A tyrosine on a surface loop, next to an aspartate and a leucine, marks the site in question on a peptidase inhibitor I78 family protein from Stutzerimonas. Its intended partner is a helical minibinder of 64 residues. All structures here are modelled, and the effects on binding are estimates that no experiment has tested.

Target sequence: MLIATCLLAGCSSPSPKTGTEAAASQPRPESCDTAPVQKLVGTPGSVELREQARERAGAQRARLIGPDDMVTLDYDSQRLNLWMDASGVVQRVNCG

Starting binder: GYDEEDLREFFRFAARNREYQRQFRRFQDYVERAGFSSRRELRRAYRNFFEHNFLVYLYYKRRQ

Co-folded model of the target and the binder:
Amino acid sequence: MLIATCLLAGCSSPSPKTGTEAAASQPRPESCDTAPVQKLVGTPGSVELREQARERAGAQRARLIGPDDMVTLDYDSQRLNLWMDASGVVQRVNCG
Amino acid sequence: GYDEEDLREFFRFAARNREYQRQFRRFQDYVERAGFSSRRELRRAYRNFFEHNFLVYLYYKRRQ
């Protein structure tokens, strides 16, 4: 049986054989980018911050996640997550 | 932060967790259909997927 750990460490395994030259006319599959939102880390979360961060990230969706919220393993390439600490301050962002 | 032991624990969790395995298969299907234009974009997609699930794992681990 092929080693299952290769599937879990997939960030180094995939070969780029699916690149499409027609990408200019189609939505990019990974439009969500955290780089433009890193400066918002350390700011209290709010509906206004969530929307500002969503726009900066190029994401279609965003959510604030509190320390006791229910979070599932579902992955959404167009969703920005803003993880808040117990004081309601954003401590981490990711796309997923 | 997190360390190498957190990563090892996550890999053990992922190897036994049916929901993670289901989400990974769904992600692979998405990658196949999306038609990524470059190796850089493909690596970023896998990094984002891994990071997301690892952050969810850490989120629940720290609550216990």

That tyrosine, the target's Tyr75, meets binder residues from helices 2 and 3. Each design alters the baseline, meaning the best binder so far. Changed residues always belong to the binder, and the partners they touch belong to the target.

## Design 1: His52→Trp

His52, in helix 3, rests against the target's Tyr75 and Gly96 and hydrogen-bonds to Asn94 and the Asp74 backbone. Taken alone, the His52→Trp variant is predicted to bind less tightly than the baseline, and it is set aside. Tryptophan reaches Val71, Asn81 and Trp83 but makes neither hydrogen bond. Its bulky double ring may fit this partly polar spot poorly.

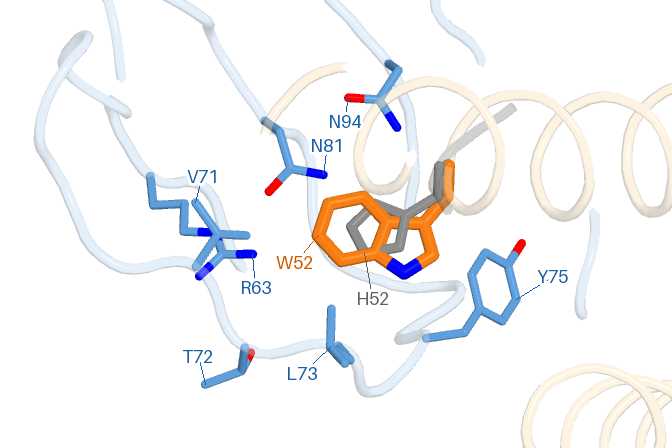
His52→Trp near target Leu73, Tyr75 and Asn94, with the old side chain gray, the new one orange and target residues blue. These views use one predicted model apiece and draw its polar contacts as dashes; only those that persist from model to model count as bonds in the text.

## Design 2: Asn53→Met

Asn53, next along helix 3, only grazes the target's Leu73. In the model, Asn53→Met appears to improve binding greatly, and this design becomes the baseline. Methionine lies against both Leu73 and Tyr75, and the binder's Tyr20 also meets Leu73. The likely gain comes from covering hydrophobic surface that a short polar amide suits badly.

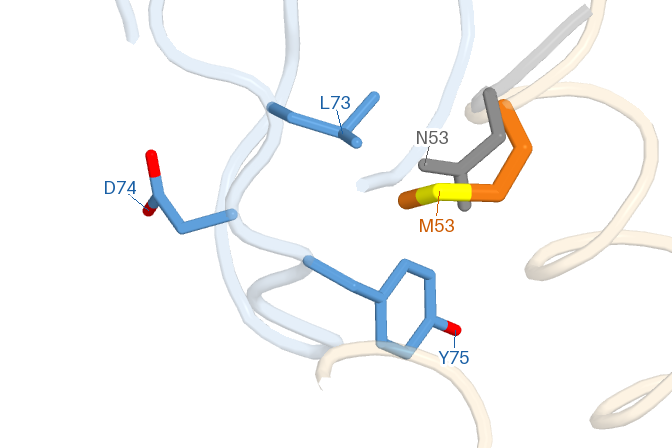
Asn53→Met beside target Leu73, Asp74 and Tyr75.

## Design 3: Glu41→Tyr/Asn48→Glu/Arg63→Tyr

In helix 3, Glu41 forms a salt bridge with the target's Arg28, Asn48 brushes Tyr75, and the binder's Arg63 hydrogen-bonds to the backbone of Asp68 and Asp69. The modelled variant looks like a far worse binder than the baseline and is dropped. Tyr41 touches Pro29 and Glu30, Glu48 stays marginal, and Tyr63 leans on Pro67. Lost polar bonds or the new charge at 48 could each contribute.

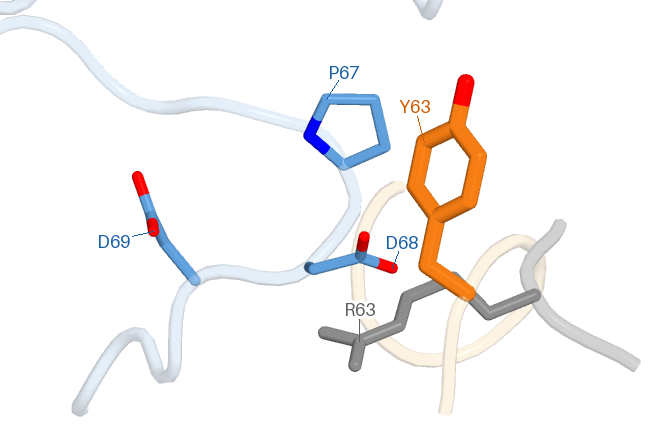
Binder Arg63→Tyr beside target Pro67, Asp68 and Asp69.

## Design 4: Glu19→Val/Arg33→Ile/Tyr59→Val

In helix 2, Glu19 touches the target's Leu73 and Arg33 has no steady partner. Tyr59, in helix 3, nestles among Ile65, Pro67, Val71 and Trp83 and hydrogen-bonds to the loop backbone. Per the model, these changes probably lower affinity sharply, so the baseline stands. No reliable pose emerges. Losing the ring at 59 is a plausible cause, though the other changes may share the blame.

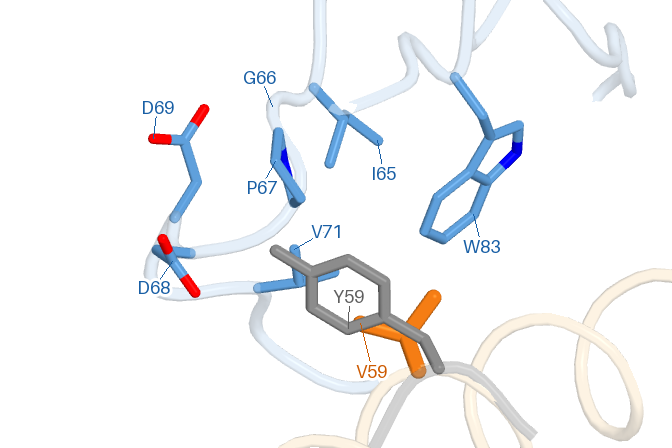
Tyr59→Val, laid onto the earlier design's pose, near target Ile65, Pro67, Val71 and Trp83.

## Design 5: Tyr30→Val/Phe36→Tyr/His52→Trp

Tyr30, in helix 2, hydrogen-bonds to the target's Ser77, and Phe36, in the following loop, covers Pro29. His52 bonds to Asp74, Asn81 and Asn94. The variant is predicted to bind worse and is not kept. Val30 loses Ser77, Tyr36 adds Glu30, and Trp52 bonds to the backbone of Leu73 and Asp74 but to neither asparagine. Tryptophan's showing on its own suggests that it contributes to the decline.

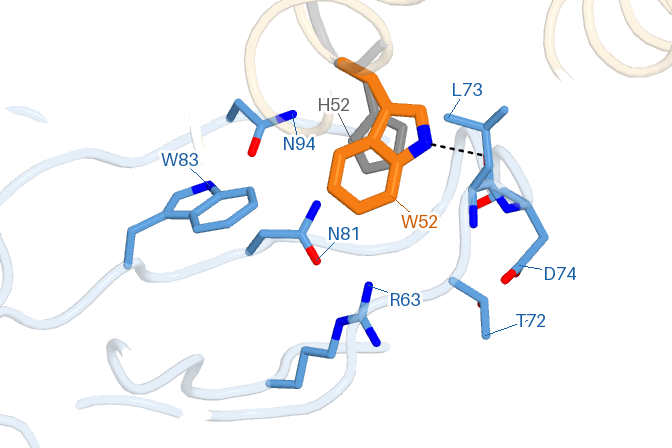
His52→Trp among target Leu73, Asp74, Asn81, Trp83 and Asn94.

## Design 6: Arg33→Lys

Arg33, in helix 2, makes no lasting contact with the target. Taken alone, the Arg33→Lys variant is expected to bind about as tightly as the baseline, which stays. Lysine finds no partner either, so the swap presumably just preserves a peripheral charge.

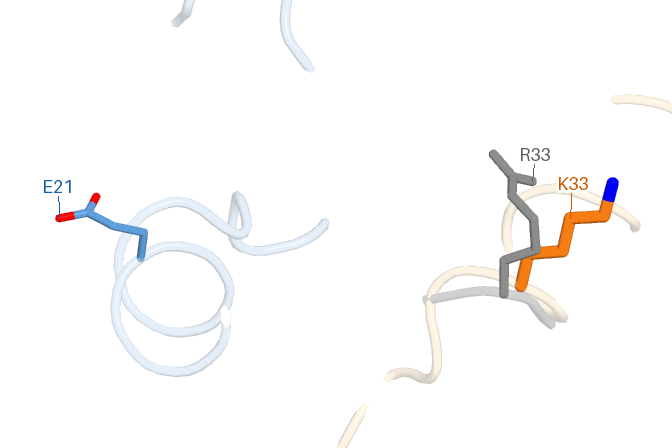
Arg33→Lys, shown with target Glu21.

## Design 7: Phe36→Leu/Arg44→Glu/Met53→Ile

Phe36 touches the target's Pro29, and Met53 covers Leu73 and Tyr75. Arg44, in helix 3, pairs with Asp33 and bonds to the Glu30 backbone. The changes appear to have no net effect on predicted binding and are not adopted. Leu36 shifts to Arg28, Glu44 disengages, and Ile53 retains Leu73. This suggests that the salt bridge is dispensable and that another hydrophobic residue can serve at 53.

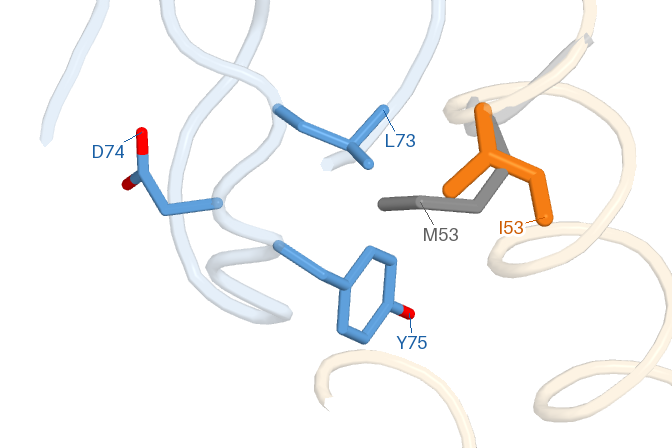
Met53→Ile beside target Leu73, Asp74 and Tyr75.

## Design 8: Arg44→His/Tyr60→Ala/Arg63→Tyr

Arg44 engages the target's Glu30 and Asp33. Near the end of helix 3, Tyr60 rests on Val71 and bonds to its backbone, while the binder's Arg63 bonds to that of Asp68 and Asp69. The computed variant looks like a weaker binder than the baseline and is discarded. His44 touches Glu30, Ala60 reaches nothing, and Tyr63 bonds to the Pro67 backbone. Since other designs tolerate losing Arg44, positions 60 and 63 are the likelier causes.

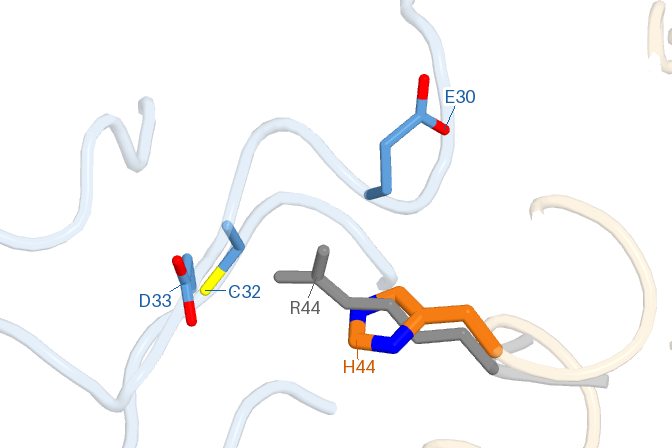
Arg44→His near target Glu30, Cys32 and Asp33.

## Design 9: Glu19→Gln

Glu19 lies against the target's Leu73. Per the model, Glu19→Gln probably does not alter affinity, and glutamate stays. Glutamine only skims Leu73, so neither the charge nor this contact seems to matter much.

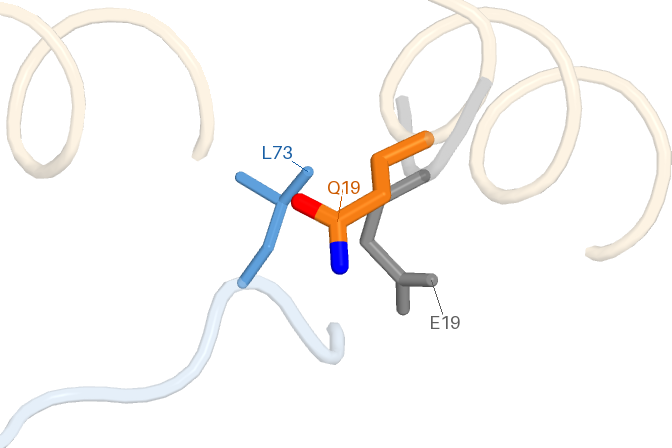
Glu19→Gln beside target Leu73.

## Design 10: Ala34→Thr/Phe49→Trp/His52→Ile

Ala34, in helix 2, touches the target's Pro29. Phe49 and His52, in helix 3, both meet Tyr75, with histidine adding its hydrogen bonds. The variant is predicted to bind far worse and is rejected. Its placement is too uncertain for contacts to be read. Isoleucine's side chain cannot hydrogen-bond and tryptophan may crowd Tyr75, but neither effect is isolated.

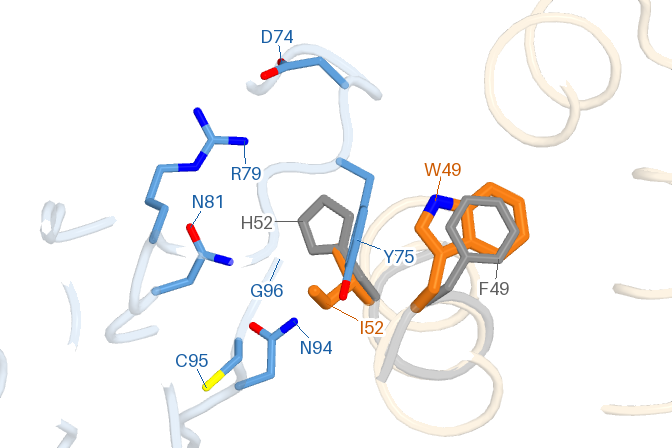
His52→Ile/Phe49→Trp, laid onto the earlier design's pose, near target Asp74, Tyr75, Asn81 and Asn94.

## Design 11: His52→Asn

His52 bonds to the target's Asn81, Asn94 and Asp74 backbone. Taken alone, the modelled His52→Asn variant may well bind as tightly as the baseline, which is retained. Asparagine gives up the Asp74 bond but keeps the other two and still touches Tyr75 and Gly96. A compact amide can apparently stand in for histidine's ring nitrogens.

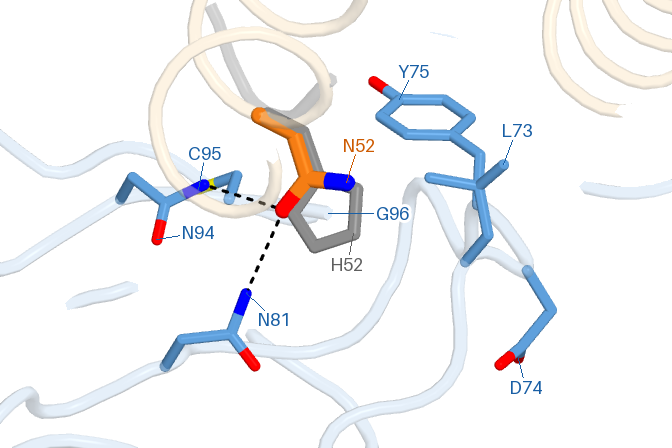
His52→Asn among target Tyr75, Asn81, Asn94 and Gly96.

## Design 12: Glu41→Tyr

Glu41 pairs with the target's Arg28 but also sits near the like-charged Glu30. Glu41→Tyr appears to leave computed binding unchanged and is not carried forward. Tyrosine lies against both residues, perhaps shedding an attraction and a repulsion together. The loss in design 3 therefore more likely involves position 48 or 63.

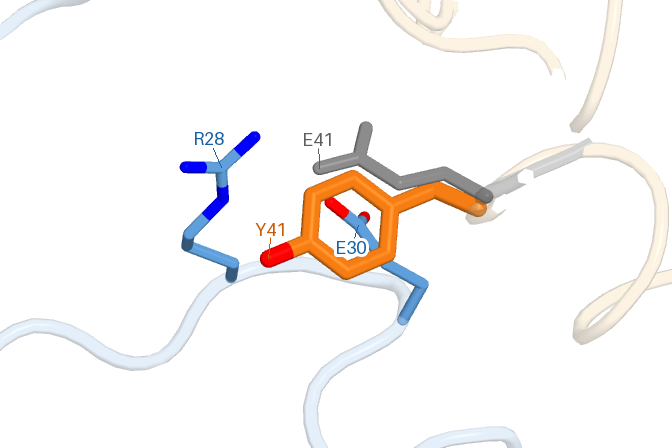
Glu41→Tyr near target Arg28 and Glu30, with the old binder laid onto the new pose.

## Design 13: Asn48→Asp/Met53→Leu/Tyr59→His

Asn48 makes only glancing contacts, Met53 covers the target's Leu73 and Tyr75, and Tyr59 sits between Trp83 and the Pro67 loop. In prediction, the variant looks neither better nor worse than the baseline, which stands. Asp48 remains marginal and Leu53 keeps Leu73. His59 holds Pro67, Val71, Trp83 and a bond to the Asp69 backbone, so a smaller polar ring seems to do much of tyrosine's work.

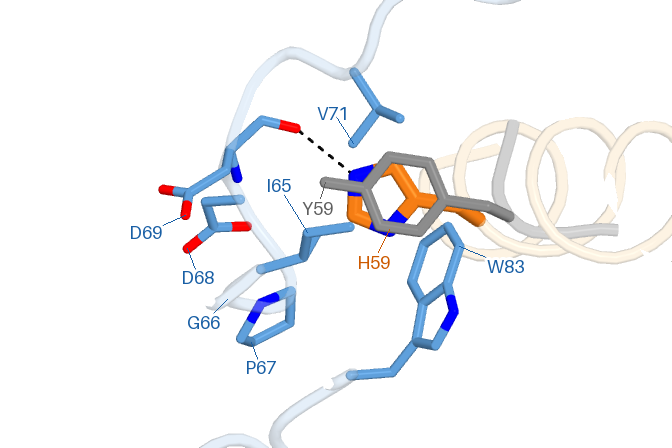
Tyr59→His among target Pro67, Asp69, Val71 and Trp83.

## Design 14: Glu19→Asp/Gln23→Asn/Arg44→Lys

Glu19 and Gln23, in helix 2, touch the target's Leu73, and Gln23 also meets Asp74 and bonds to the Tyr75 backbone. Arg44 pairs with Asp33. Per the model, shortening all three probably leaves affinity as it is, and the baseline remains. Asn23 keeps only Leu73, while Asp19 and Lys44 scarcely reach the target. The lost polar contacts are probably worth little, as is common where water competes.

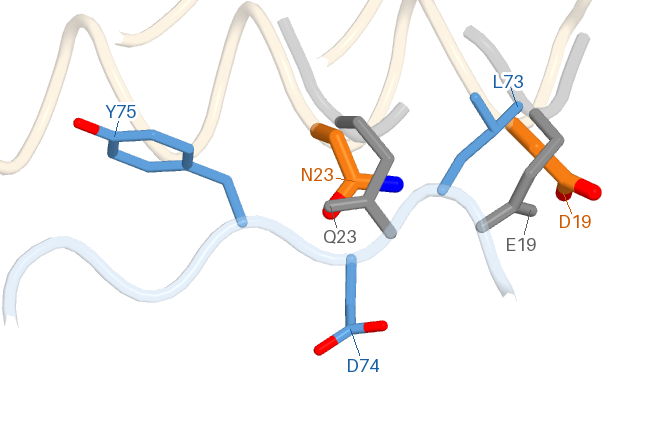
Gln23→Asn/Glu19→Asp beside target Leu73, Asp74 and Tyr75.

## Design 15: Tyr59→Gly

Tyr59 presses on the target's Ile65, Val71 and Trp83 and bonds to the backbone of Gly66, Pro67 and Asp69. The Tyr59→Gly variant is expected to bind worse and is dropped. Glycine makes no steady contact, and the binder's Tyr60 loses Val71 too. The ring probably anchors this end of the helix, which glycine may also loosen.

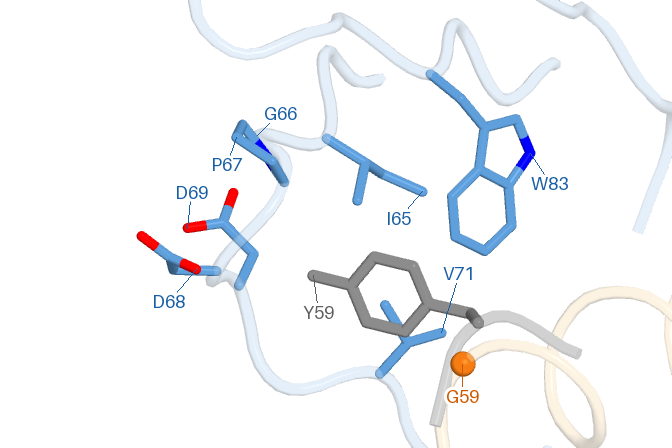
Tyr59→Gly near target Ile65, Pro67, Val71 and Trp83.

## Design 16: Phe36→Ile/Glu41→Lys/Arg44→Phe

Phe36 touches the target's Pro29, while Glu41 and Arg44 form salt bridges with Arg28 and Asp33. Taken together, these changes are predicted to leave binding about as tight, and none is kept. Ile36 loses contact, Lys41 pairs with Glu30, and Phe44 rests on Asp33. This edge of the site seems to accept very different chemistries.

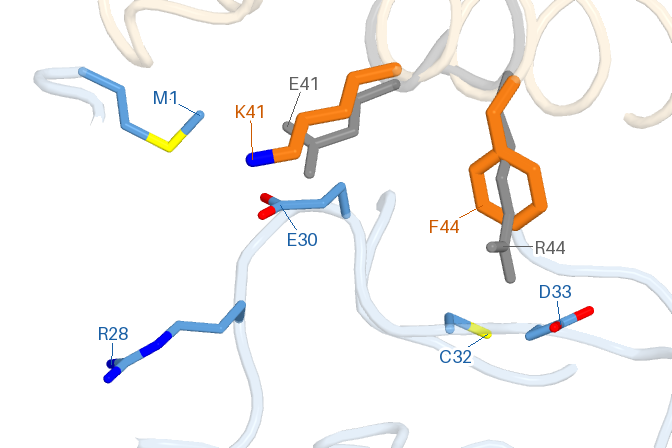
Arg44→Phe/Glu41→Lys near target Arg28, Glu30 and Asp33.

## Design 17: His52→Tyr/Tyr59→His/Tyr60→Arg

His52 bonds to the target's Asp74, Asn81 and Asn94, Tyr59 grips the Pro67 loop, and Tyr60 holds Val71. In the model, these changes appear to improve binding, and all three enter the baseline.

Tyr52 trades histidine's hydrogen bonds for new ones to the target's Arg63 and Thr72 backbone, while lying against Leu73, Tyr75, Trp83 and Gly96. His59 makes the same contacts as in design 13, and Arg60 keeps the Val71 backbone bond. Tyr52 plausibly helps by combining wider packing with a hydroxyl, on a ring slimmer than tryptophan's, but no design tests it alone.

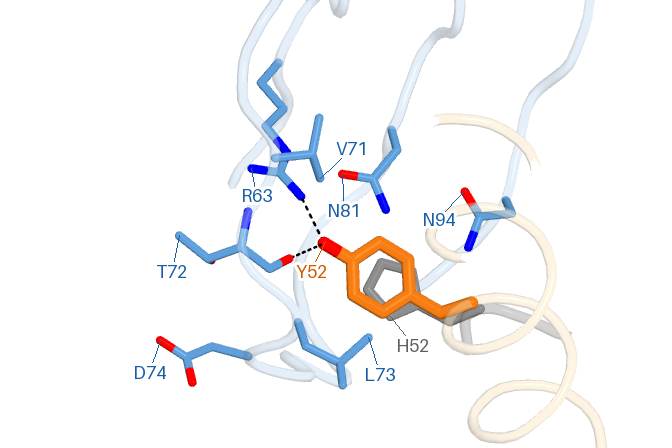
His52→Tyr among target Arg63, Thr72, Leu73, Asn81 and Asn94.

## What the target asks of a binder

Design 17 is the best overall. It carries Asn53→Met plus His52→Tyr/Tyr59→His/Tyr60→Arg, has a confidently modelled interface, and is predicted to bind far better than the starting binder.

Final binder: GYDEEDLREFFRFAARNREYQRQFRRFQDYVERAGFSSRRELRRAYRNFFEYMFLVYLHRKRRQ

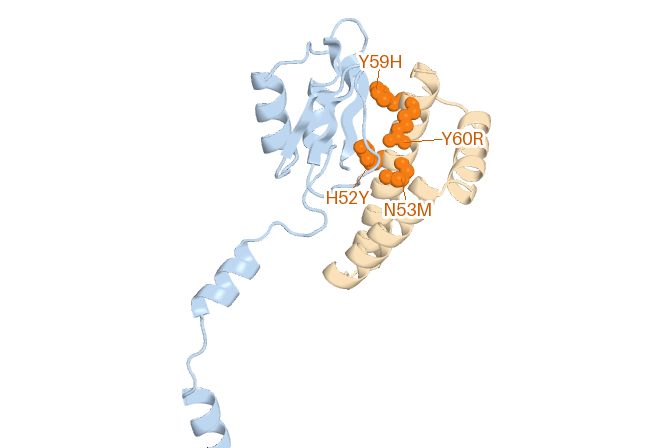
The final complex, with the target pale blue, the binder pale orange and side chains that differ from the start as orange spheres.

The predictions favor a binder whose helix 3 covers the target's Leu73 and Tyr75 and hydrogen-bonds to the loop backbone leading up to them. Binder position 53 wants a hydrophobic side chain on Leu73: methionine gives the clearest gain, and leucine and isoleucine are tolerated alongside other changes. Position 52 suits residues that both pack and hydrogen-bond, namely histidine, asparagine or, in the best combination, tyrosine. Position 59 favors a polar ring, tyrosine or histidine, against Pro67, Val71 and Trp83. On less direct evidence, positions 60 and 63 favor long donors that reach the target backbone, such as arginine.

The same predictions argue against tryptophan at 52 and against removing the ring at 59. Isoleucine at 52, tryptophan at 49, alanine at 60 and tyrosine at 63 are suspect, though seen only in combinations. Adjusting charges at binder positions 19, 41 and 44 offers little expected gain.